Engineer: The target is UPF0102 protein SAMN02745716_1847 from Thermoleophilum album.

Target sequence: MVAPPASPGLTQALHRSLACVSRIPTFVDVGNRRLRVGAAGERYALLHLEARGLQILDRNFRTRVGELDLVAADEHTIVFCEVRTLVFPATVERALESIDRRKLQHLRAAAARWLAGRRGECGLAGRKDLRFDAVAVIVDADFRLRELRHLEGVL

Starting minibinder: DIFKEFIEKFKNGEIDADEARKALLRRFRKGELTYEQLEIMQFSLLEELKGGNPSPETKEILEHLIYVVDVLIFLKSQ

Modelled complex:
């Protein structure tokens, strides 16, 4: 038997939390293009995961030793997703080049902390698999989507 | 005409961006949106953003919906 589905209480609570988070789009910050590129890419990655049927559980979780861009889940798996965004003509291959062993160690450390903070209160205490994914996003100068590549379980 | 209904409800304040996003994603996952419907929706959203002179609040919602439709078109093209 695969892991049991997520608890209904967790799903409902996270839906309310995500609604608040999703209402803080990085509006046009005309003074900081780099932040806007990153924000656009994260938004595309988030929407991609939701379109694939995953529920977003958290965003931009930070610890002293690492950070998690997106945390998502379905009934069986919790996905820790690293998002890398570049501007065309950069490629998705270029966006993914920077993920190495040290980054993975930091992701795993941050994931462990994220899980510890939620132990025992939600369906996460059930038998869920863990997975580390990468999403590369290429946008154009107007922040429109040019390319997206989602690599499952690569980290 | 799903797009026309969405835009009218949105302009009337009957739905917000989060509700529209969830409705679009739900229809997409159910296979109820065609590539052509998404392209028409994308064109209409862009026309409203460029030519409609939207309020700041309306602009935010249009931009959010453009992100959603862009992703869905990309996924349909795979």
């Amino acid at each position: 038997m695969v892991a049991p589905p997520a608890s209904p209480g967790l799903t409902q609570a996270l839906h309310r939390s995500l609604a608040c988070v999703s209402r803080i789009p990085t509006f046009v910050d005309v003074g900081n293009r780099r932040l806007r590129v990153g924000a656009a890419g994260e938004r595309y990655a988030l929407l991609h995961l939701e379109a694939r049927g995953l529920q977003i559980l958290d965003r931009n979780f930070r610890t002293r030793v690492g950070e998690l861009d997106l945390v998502a889940a379905d009934e069986h798996t919790i996905v820790f997703c690293e998002v890398r965004t570049l501007v065309f003509p950069a490629t998705v291959e270029r966006a993914l080049e920077s993920i190495d062993r040290r980054k993975l160690q930091h992701l795993r450390a941050a994931a462990a902390r994220w899980l510890a903070g939620r132990r025992g209160e939600c369906g996460l205490a059930g038998r869920k698999d863990l997975r580390f994914d990468a999403v590369a996003v290429i946008v154009d100068a107007d922040f429109r989507l040019r390319e997206l590549r989602h690599l499952e379980g690569v980290l | 005409d799903i797009f026309k209904e969405f835009i009218e409800k949105f302009k009337n304040g009957e739905i917000d961006a989060d509700e529209a996003r969830k409705a679009l994603l739900r229809r997409f996952r159910k296979g109820e949106l065609t590539y052509e419907q998404l392209e028409i929706m994308q064109f209409s959203l862009l026309e409203e953003l460029k030519g409609g002179n939207p309020s700041p609040e309306t602009k935010e919602i249009l931009e959010h919906l453009i992100y959603v439709v862009d992703v869905l078109i990309f996924l349909k093209s795979q």

Analyst: All structures and outcomes here are computed predictions, plausible but unverified by measurement.

Engineer: What does the first step, D18A+E60M, do?

Analyst: It scores far below the starting design, which remains the incumbent. Neither position, in binder helices 2 and 4, holds a target contact before or after. The binder settles differently, its His64 meeting target Arg43 and its Phe28 leaving target Ala51, but that hardly explains so large a drop.

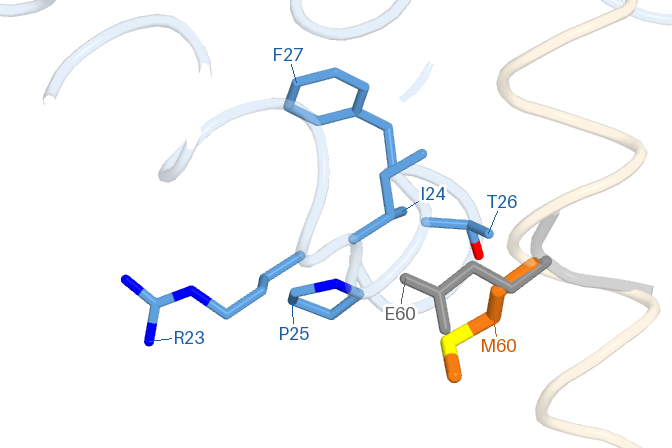
E60M near target Arg23 to Phe27, with the old side chain gray, the new one orange and target residues blue. Only one of the repeated predictions is pictured each time, with dashes for its possible hydrogen bonds; only those that persist from model to model count as bonds in the text.

Engineer: And F74I, in helix 4?

Analyst: It is predicted to be neutral and is not kept. The ring lies against target Leu145, Glu147 and Leu148, whereas isoleucine reaches only Leu145. A new hydrogen bond from binder Gln78 to the target's Leu148 backbone may compensate.

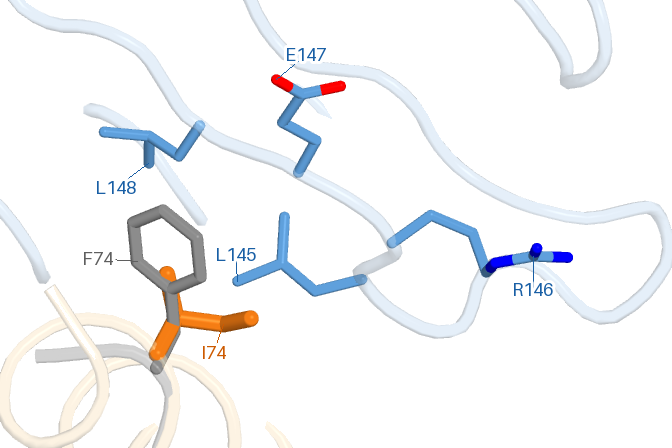
F74I beside target Leu145 to Leu148.

Engineer: What about Y67M, on the same helix?

Analyst: It is predicted to be beneficial and becomes the incumbent. Methionine meets the same target residues as tyrosine: Ala40, Arg43 and Tyr44. A slimmer, flexible hydrophobic chain may fit this helical surface more comfortably than a rigid ring.

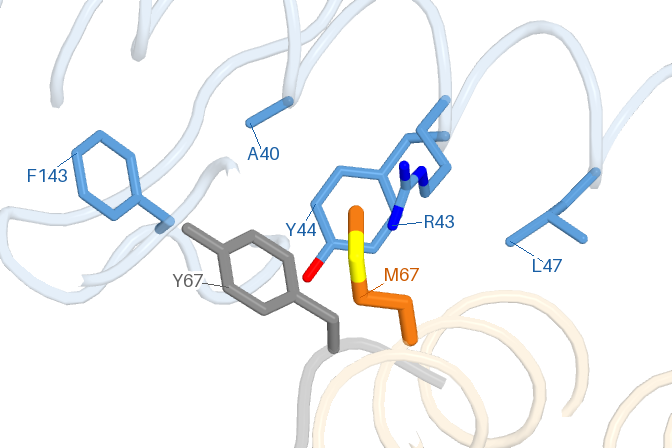
Y67M among target Ala40, Arg43 and Tyr44.

Engineer: How does L75I fare?

Analyst: It scores level with the incumbent, so Leu75 stays. Near the end of helix 4, either isomer only grazes target His48 and Ala51, so branching probably matters little.

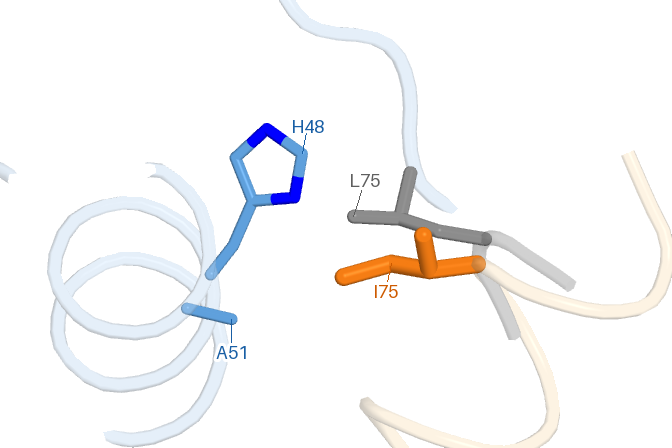
L75I beside target His48 and Ala51.

Engineer: What comes of D70Y+F74W?

Analyst: The pair is predicted to be strongly deleterious. Binder Asp70 has a salt bridge to target Arg144 and a hydrogen bond to target Tyr44; tyrosine merely rests against both, and binder Ile66 loses Arg144. Tryptophan keeps the phenylalanine's partners and adds a hydrogen bond to the target's Leu148 backbone. The lost charge pairing is a plausible cause, though it is not isolated.

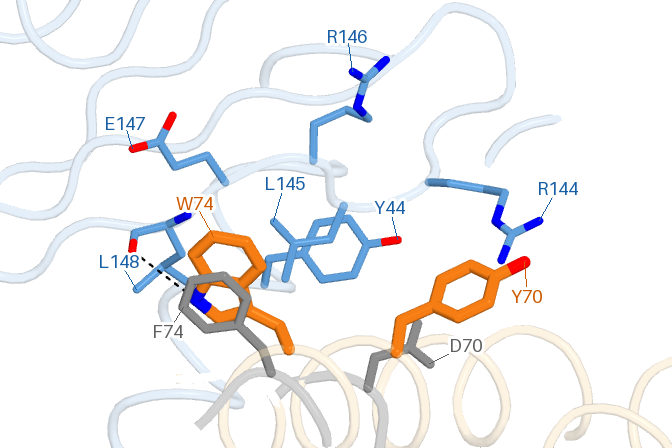
D70Y+F74W with target Tyr44 and Arg144 to Leu148.

Engineer: And H64Q+F74W?

Analyst: That is superior by the score, and both mutations join Met67 in the incumbent. On helix 4, glutamine leans on target Arg43 as histidine does, while tryptophan covers the same target Leu145, Glu147 and Leu148 as phenylalanine. Binder Arg21 also comes near the similarly positive Arg43. These contacts leave the gain unexplained, and neither mutation can take sole credit.

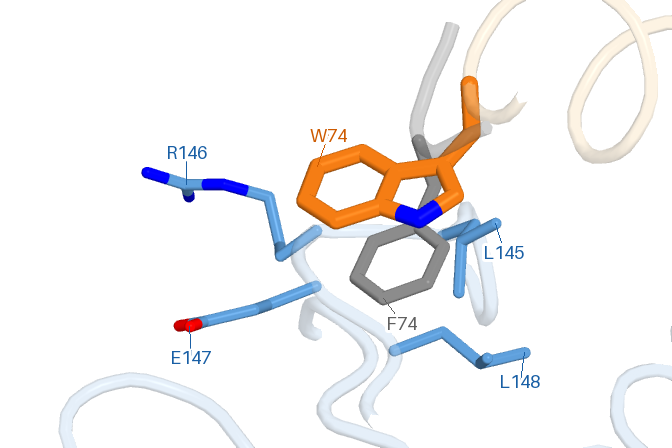
F74W against target Leu145 to Leu148.

Engineer: What happens with K9A+D70E?

Analyst: It scores below the incumbent and is dropped. Position 9, in binder helix 1, has no lasting target contact either way. Glutamate keeps the salt bridge to target Arg144 and adds hydrogen bonds to target Tyr44 and the Leu145 backbone, while binder Ile66 loses Arg144. Extra hydrogen bonds do not guarantee improvement.

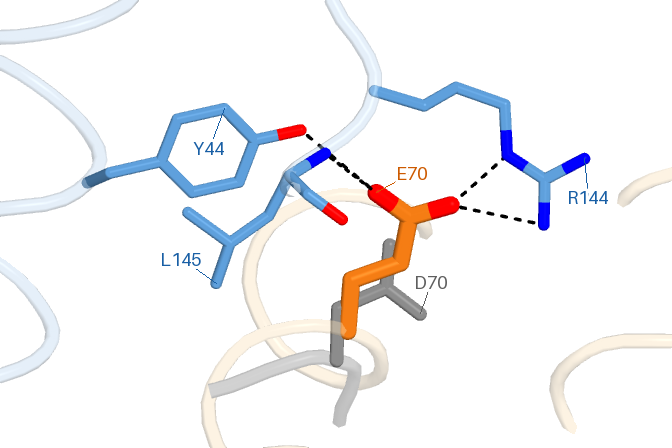
D70E among target Tyr44, Arg144 and Leu145.

Engineer: How about Q64S+V71E?

Analyst: This step is predicted to be damaging. Serine trades glutamine's packing against target Arg43 for a hydrogen bond. Binder Val71 nestles among target Tyr44, Leu47 and His48; glutamate loses Tyr44 and hydrogen-bonds to His48. Placing a charge in that largely hydrophobic patch may cost more than the new bonds repay.

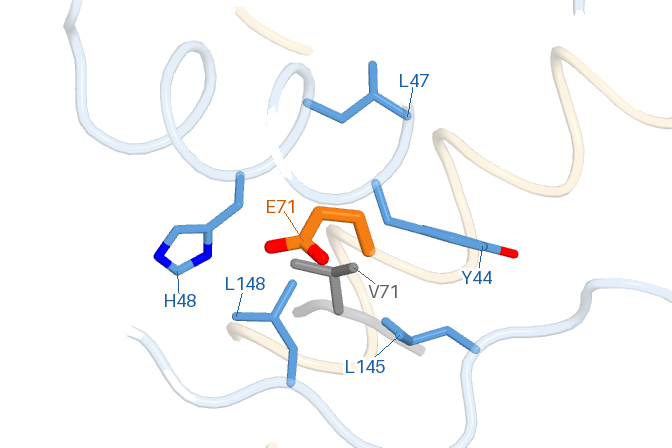
V71E among target Tyr44, Leu47 and His48.

Engineer: What does F10L+M67F give?

Analyst: A design far inferior by the score. In binder helix 1, Leu10 loses the ring's faint contact with target Leu10 and Leu14. Binder Phe67 retains methionine's partners and adds target Phe27, and binder Trp74 gains target Arg146. A ring at 67 may fit poorly, consistent with Y67M, but F10L could share the blame.

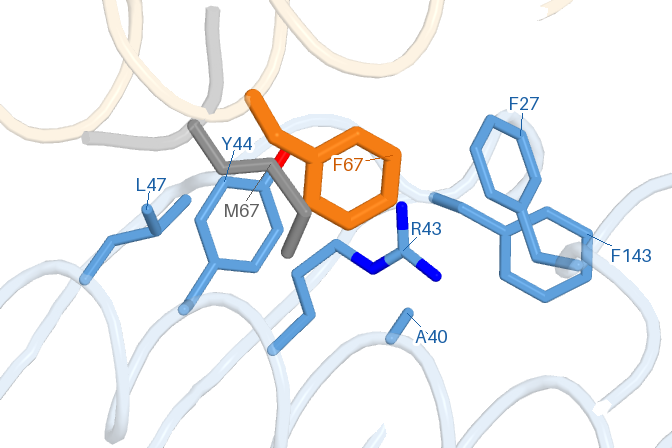
M67F with target Phe27, Ala40, Arg43 and Tyr44.

Engineer: And the charge reversal E60R?

Analyst: It is predicted to be tolerated, but is not adopted. Glutamate just brushes target Leu18, while arginine forms a salt bridge with target Asp29. Water may weaken such a pairing at the interface's edge.

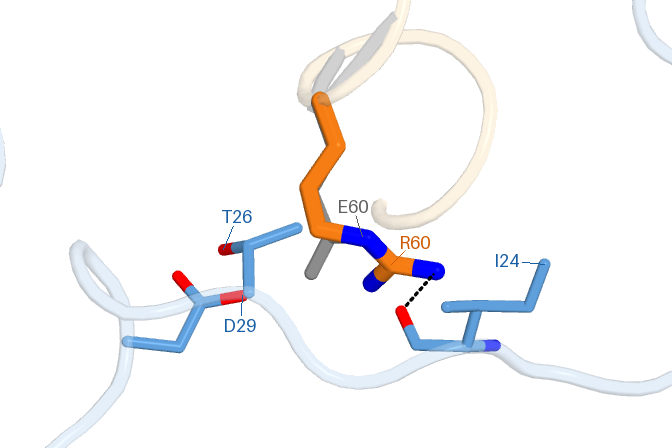
E60R near target Ile24, Thr26 and Asp29, with the old binder laid onto the new pose.

Engineer: What about I66L+D70E?

Analyst: It scores about even, and the incumbent stands. Glutamate again adds hydrogen bonds to target Tyr44 and the Leu145 backbone, while leucine makes less contact with target Arg144 than isoleucine. Binder Glu70 can therefore be accommodated, so the K9A+D70E result cannot simply be pinned on it.

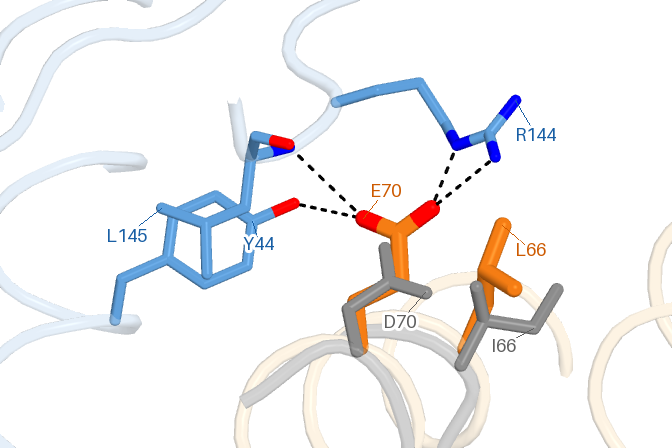
I66L+D70E beside target Tyr44, Arg144 and Leu145.

Engineer: How does G52L do, in helix 3?

Analyst: The prediction is neutral, so glycine stays. Neither residue engages the target consistently, leaving the added hydrophobic chain without a partner there.

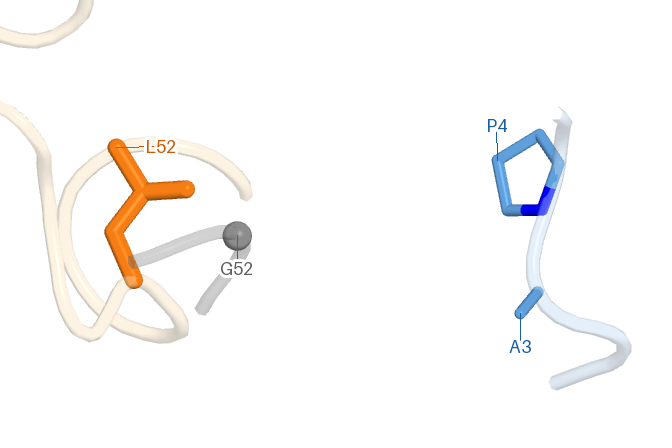
G52L with target Ala3 and Pro4.

Engineer: And E63R, in helix 4?

Analyst: It scores alongside the incumbent and is set aside. Neither charge finds a stable partner on the target, which probably explains the indifference.

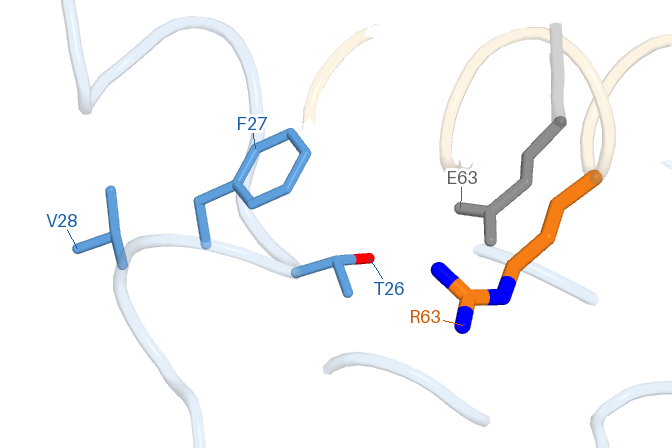
E63R near target Thr26, Phe27 and Val28.

Engineer: What is the effect of L25E, in helix 2?

Analyst: It is predicted to be severely damaging. Leucine sits against target Glu50 and Ala51. Glutamate loses Ala51 and puts its negative charge beside that of Glu50, so repulsion and lost hydrophobic packing are the likely causes.

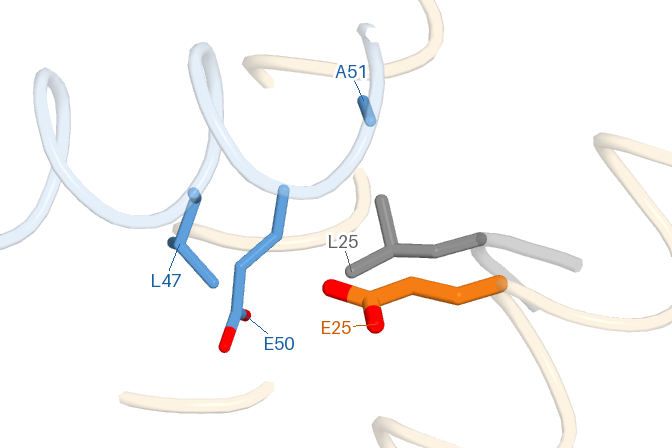
L25E beside target Leu47, Glu50 and Ala51.

Engineer: What about W74S?

Analyst: It is predicted to be tolerated, though Trp74 stays. Serine loses target Glu147 and only skims Leu145 and Leu148. As the binder repositions, its Asp70 meets target Leu145, its Leu75 meets target His48, and its Gln78 hydrogen-bonds to the target's Leu148 backbone, perhaps making up for the ring.

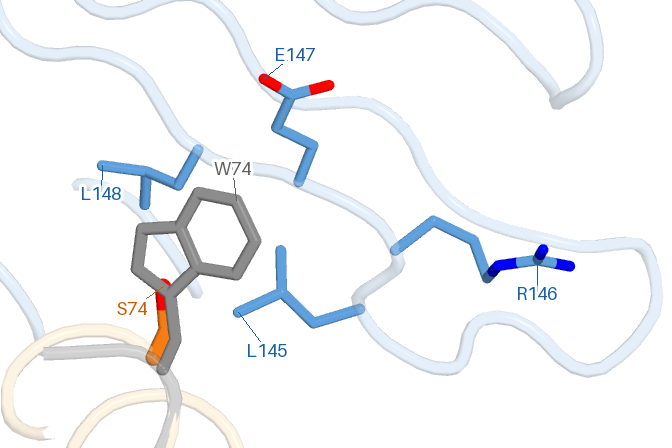
W74S beside target Leu145 to Leu148.

Engineer: And Q42S+I61G?

Analyst: Together they score much like the incumbent and are not retained. Position 42, in binder helix 3, grazes target Arg144 either way. Glycine in helix 4 gives up isoleucine's contact with target Leu14, suggesting that contact contributes little.

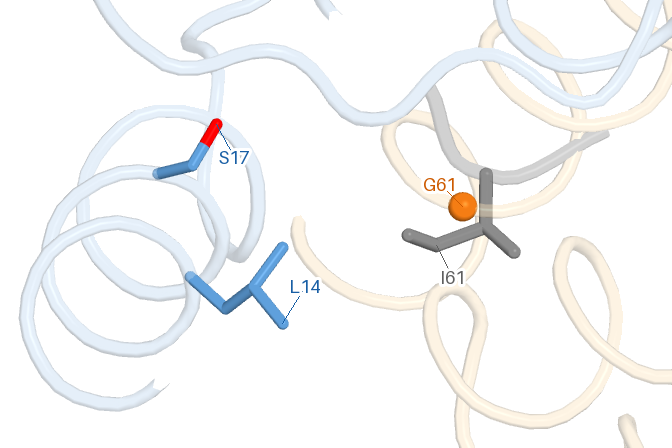
I61G near target Leu14 and Ser17.

Engineer: How does T58V compare?

Analyst: It is equivalent by the score, so threonine remains. Early in helix 4, valine loses only a marginal contact with target Leu14.

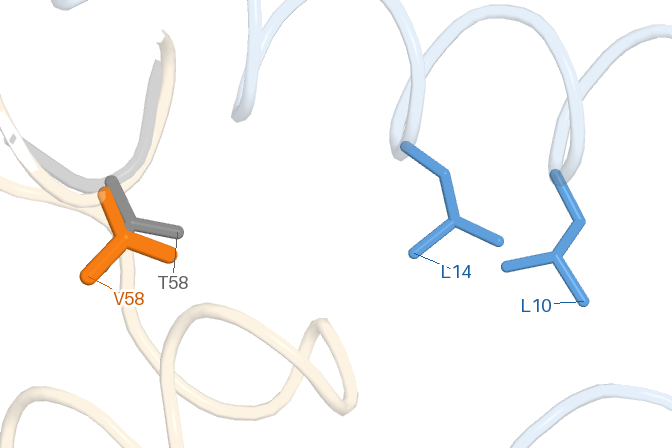
T58V near target Leu10 and Leu14.

Engineer: What does N12W+E48D do?

Analyst: The pair is predicted to be neutral and is left out. In binder helix 1, tryptophan gains a glancing contact with target Ser7, while neither acid at 48, in helix 3, engages the target.

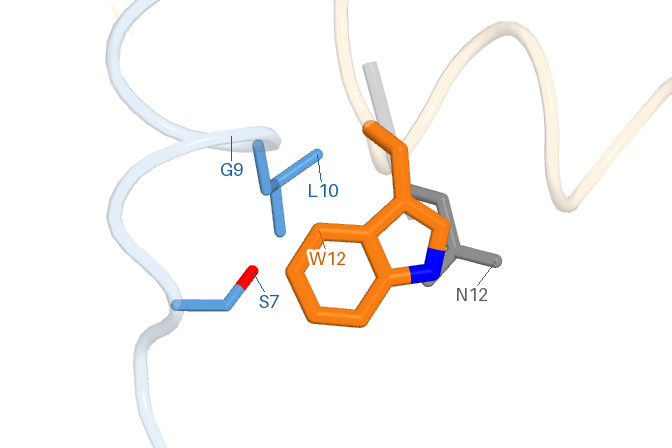
N12W near target Ser7, Gly9 and Leu10.

Engineer: Which design is best overall?

Analyst: Y67M+H64Q+F74W, which scores far above the start and has a confidently predicted interface.

Final sequence: DIFKEFIEKFKNGEIDADEARKALLRRFRKGELTYEQLEIMQFSLLEELKGGNPSPETKEILEQLIMVVDVLIWLKSQ

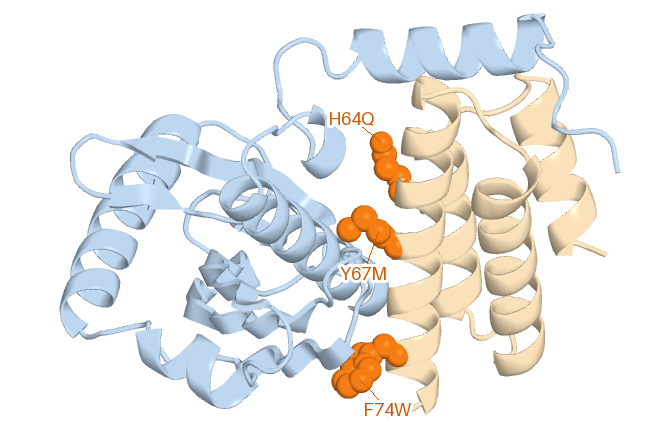
The final complex, with the target pale blue, the binder pale orange and the side chains from Y67M+H64Q+F74W as orange spheres.

Engineer: What does this target want from a binder?

Analyst: The predictions favor hydrophobic side chains along the target helix from Ala40 to Ala51. Binder helix 4 supplies flexible Met67 and compact Val68 and Val71, while helix 2 supplies Leu25 and Phe28. Polar contacts flank them: an acid at binder position 70 pairs with target Arg144, and binder Arg21 and Arg29, both unvaried, engage the side chain and backbone of target Glu50 respectively. Binder Gln64 and Trp74 are favored together, although 74 also tolerates smaller residues.

The predictions argue most clearly against an acid at binder position 25. With less certainty, because mutations come paired, they also disfavor glutamate at 71, tyrosine at 70 and phenylalanine at 67. Peripheral mutations bring no predicted gain, and D18A+E60M shows that they are not always harmless.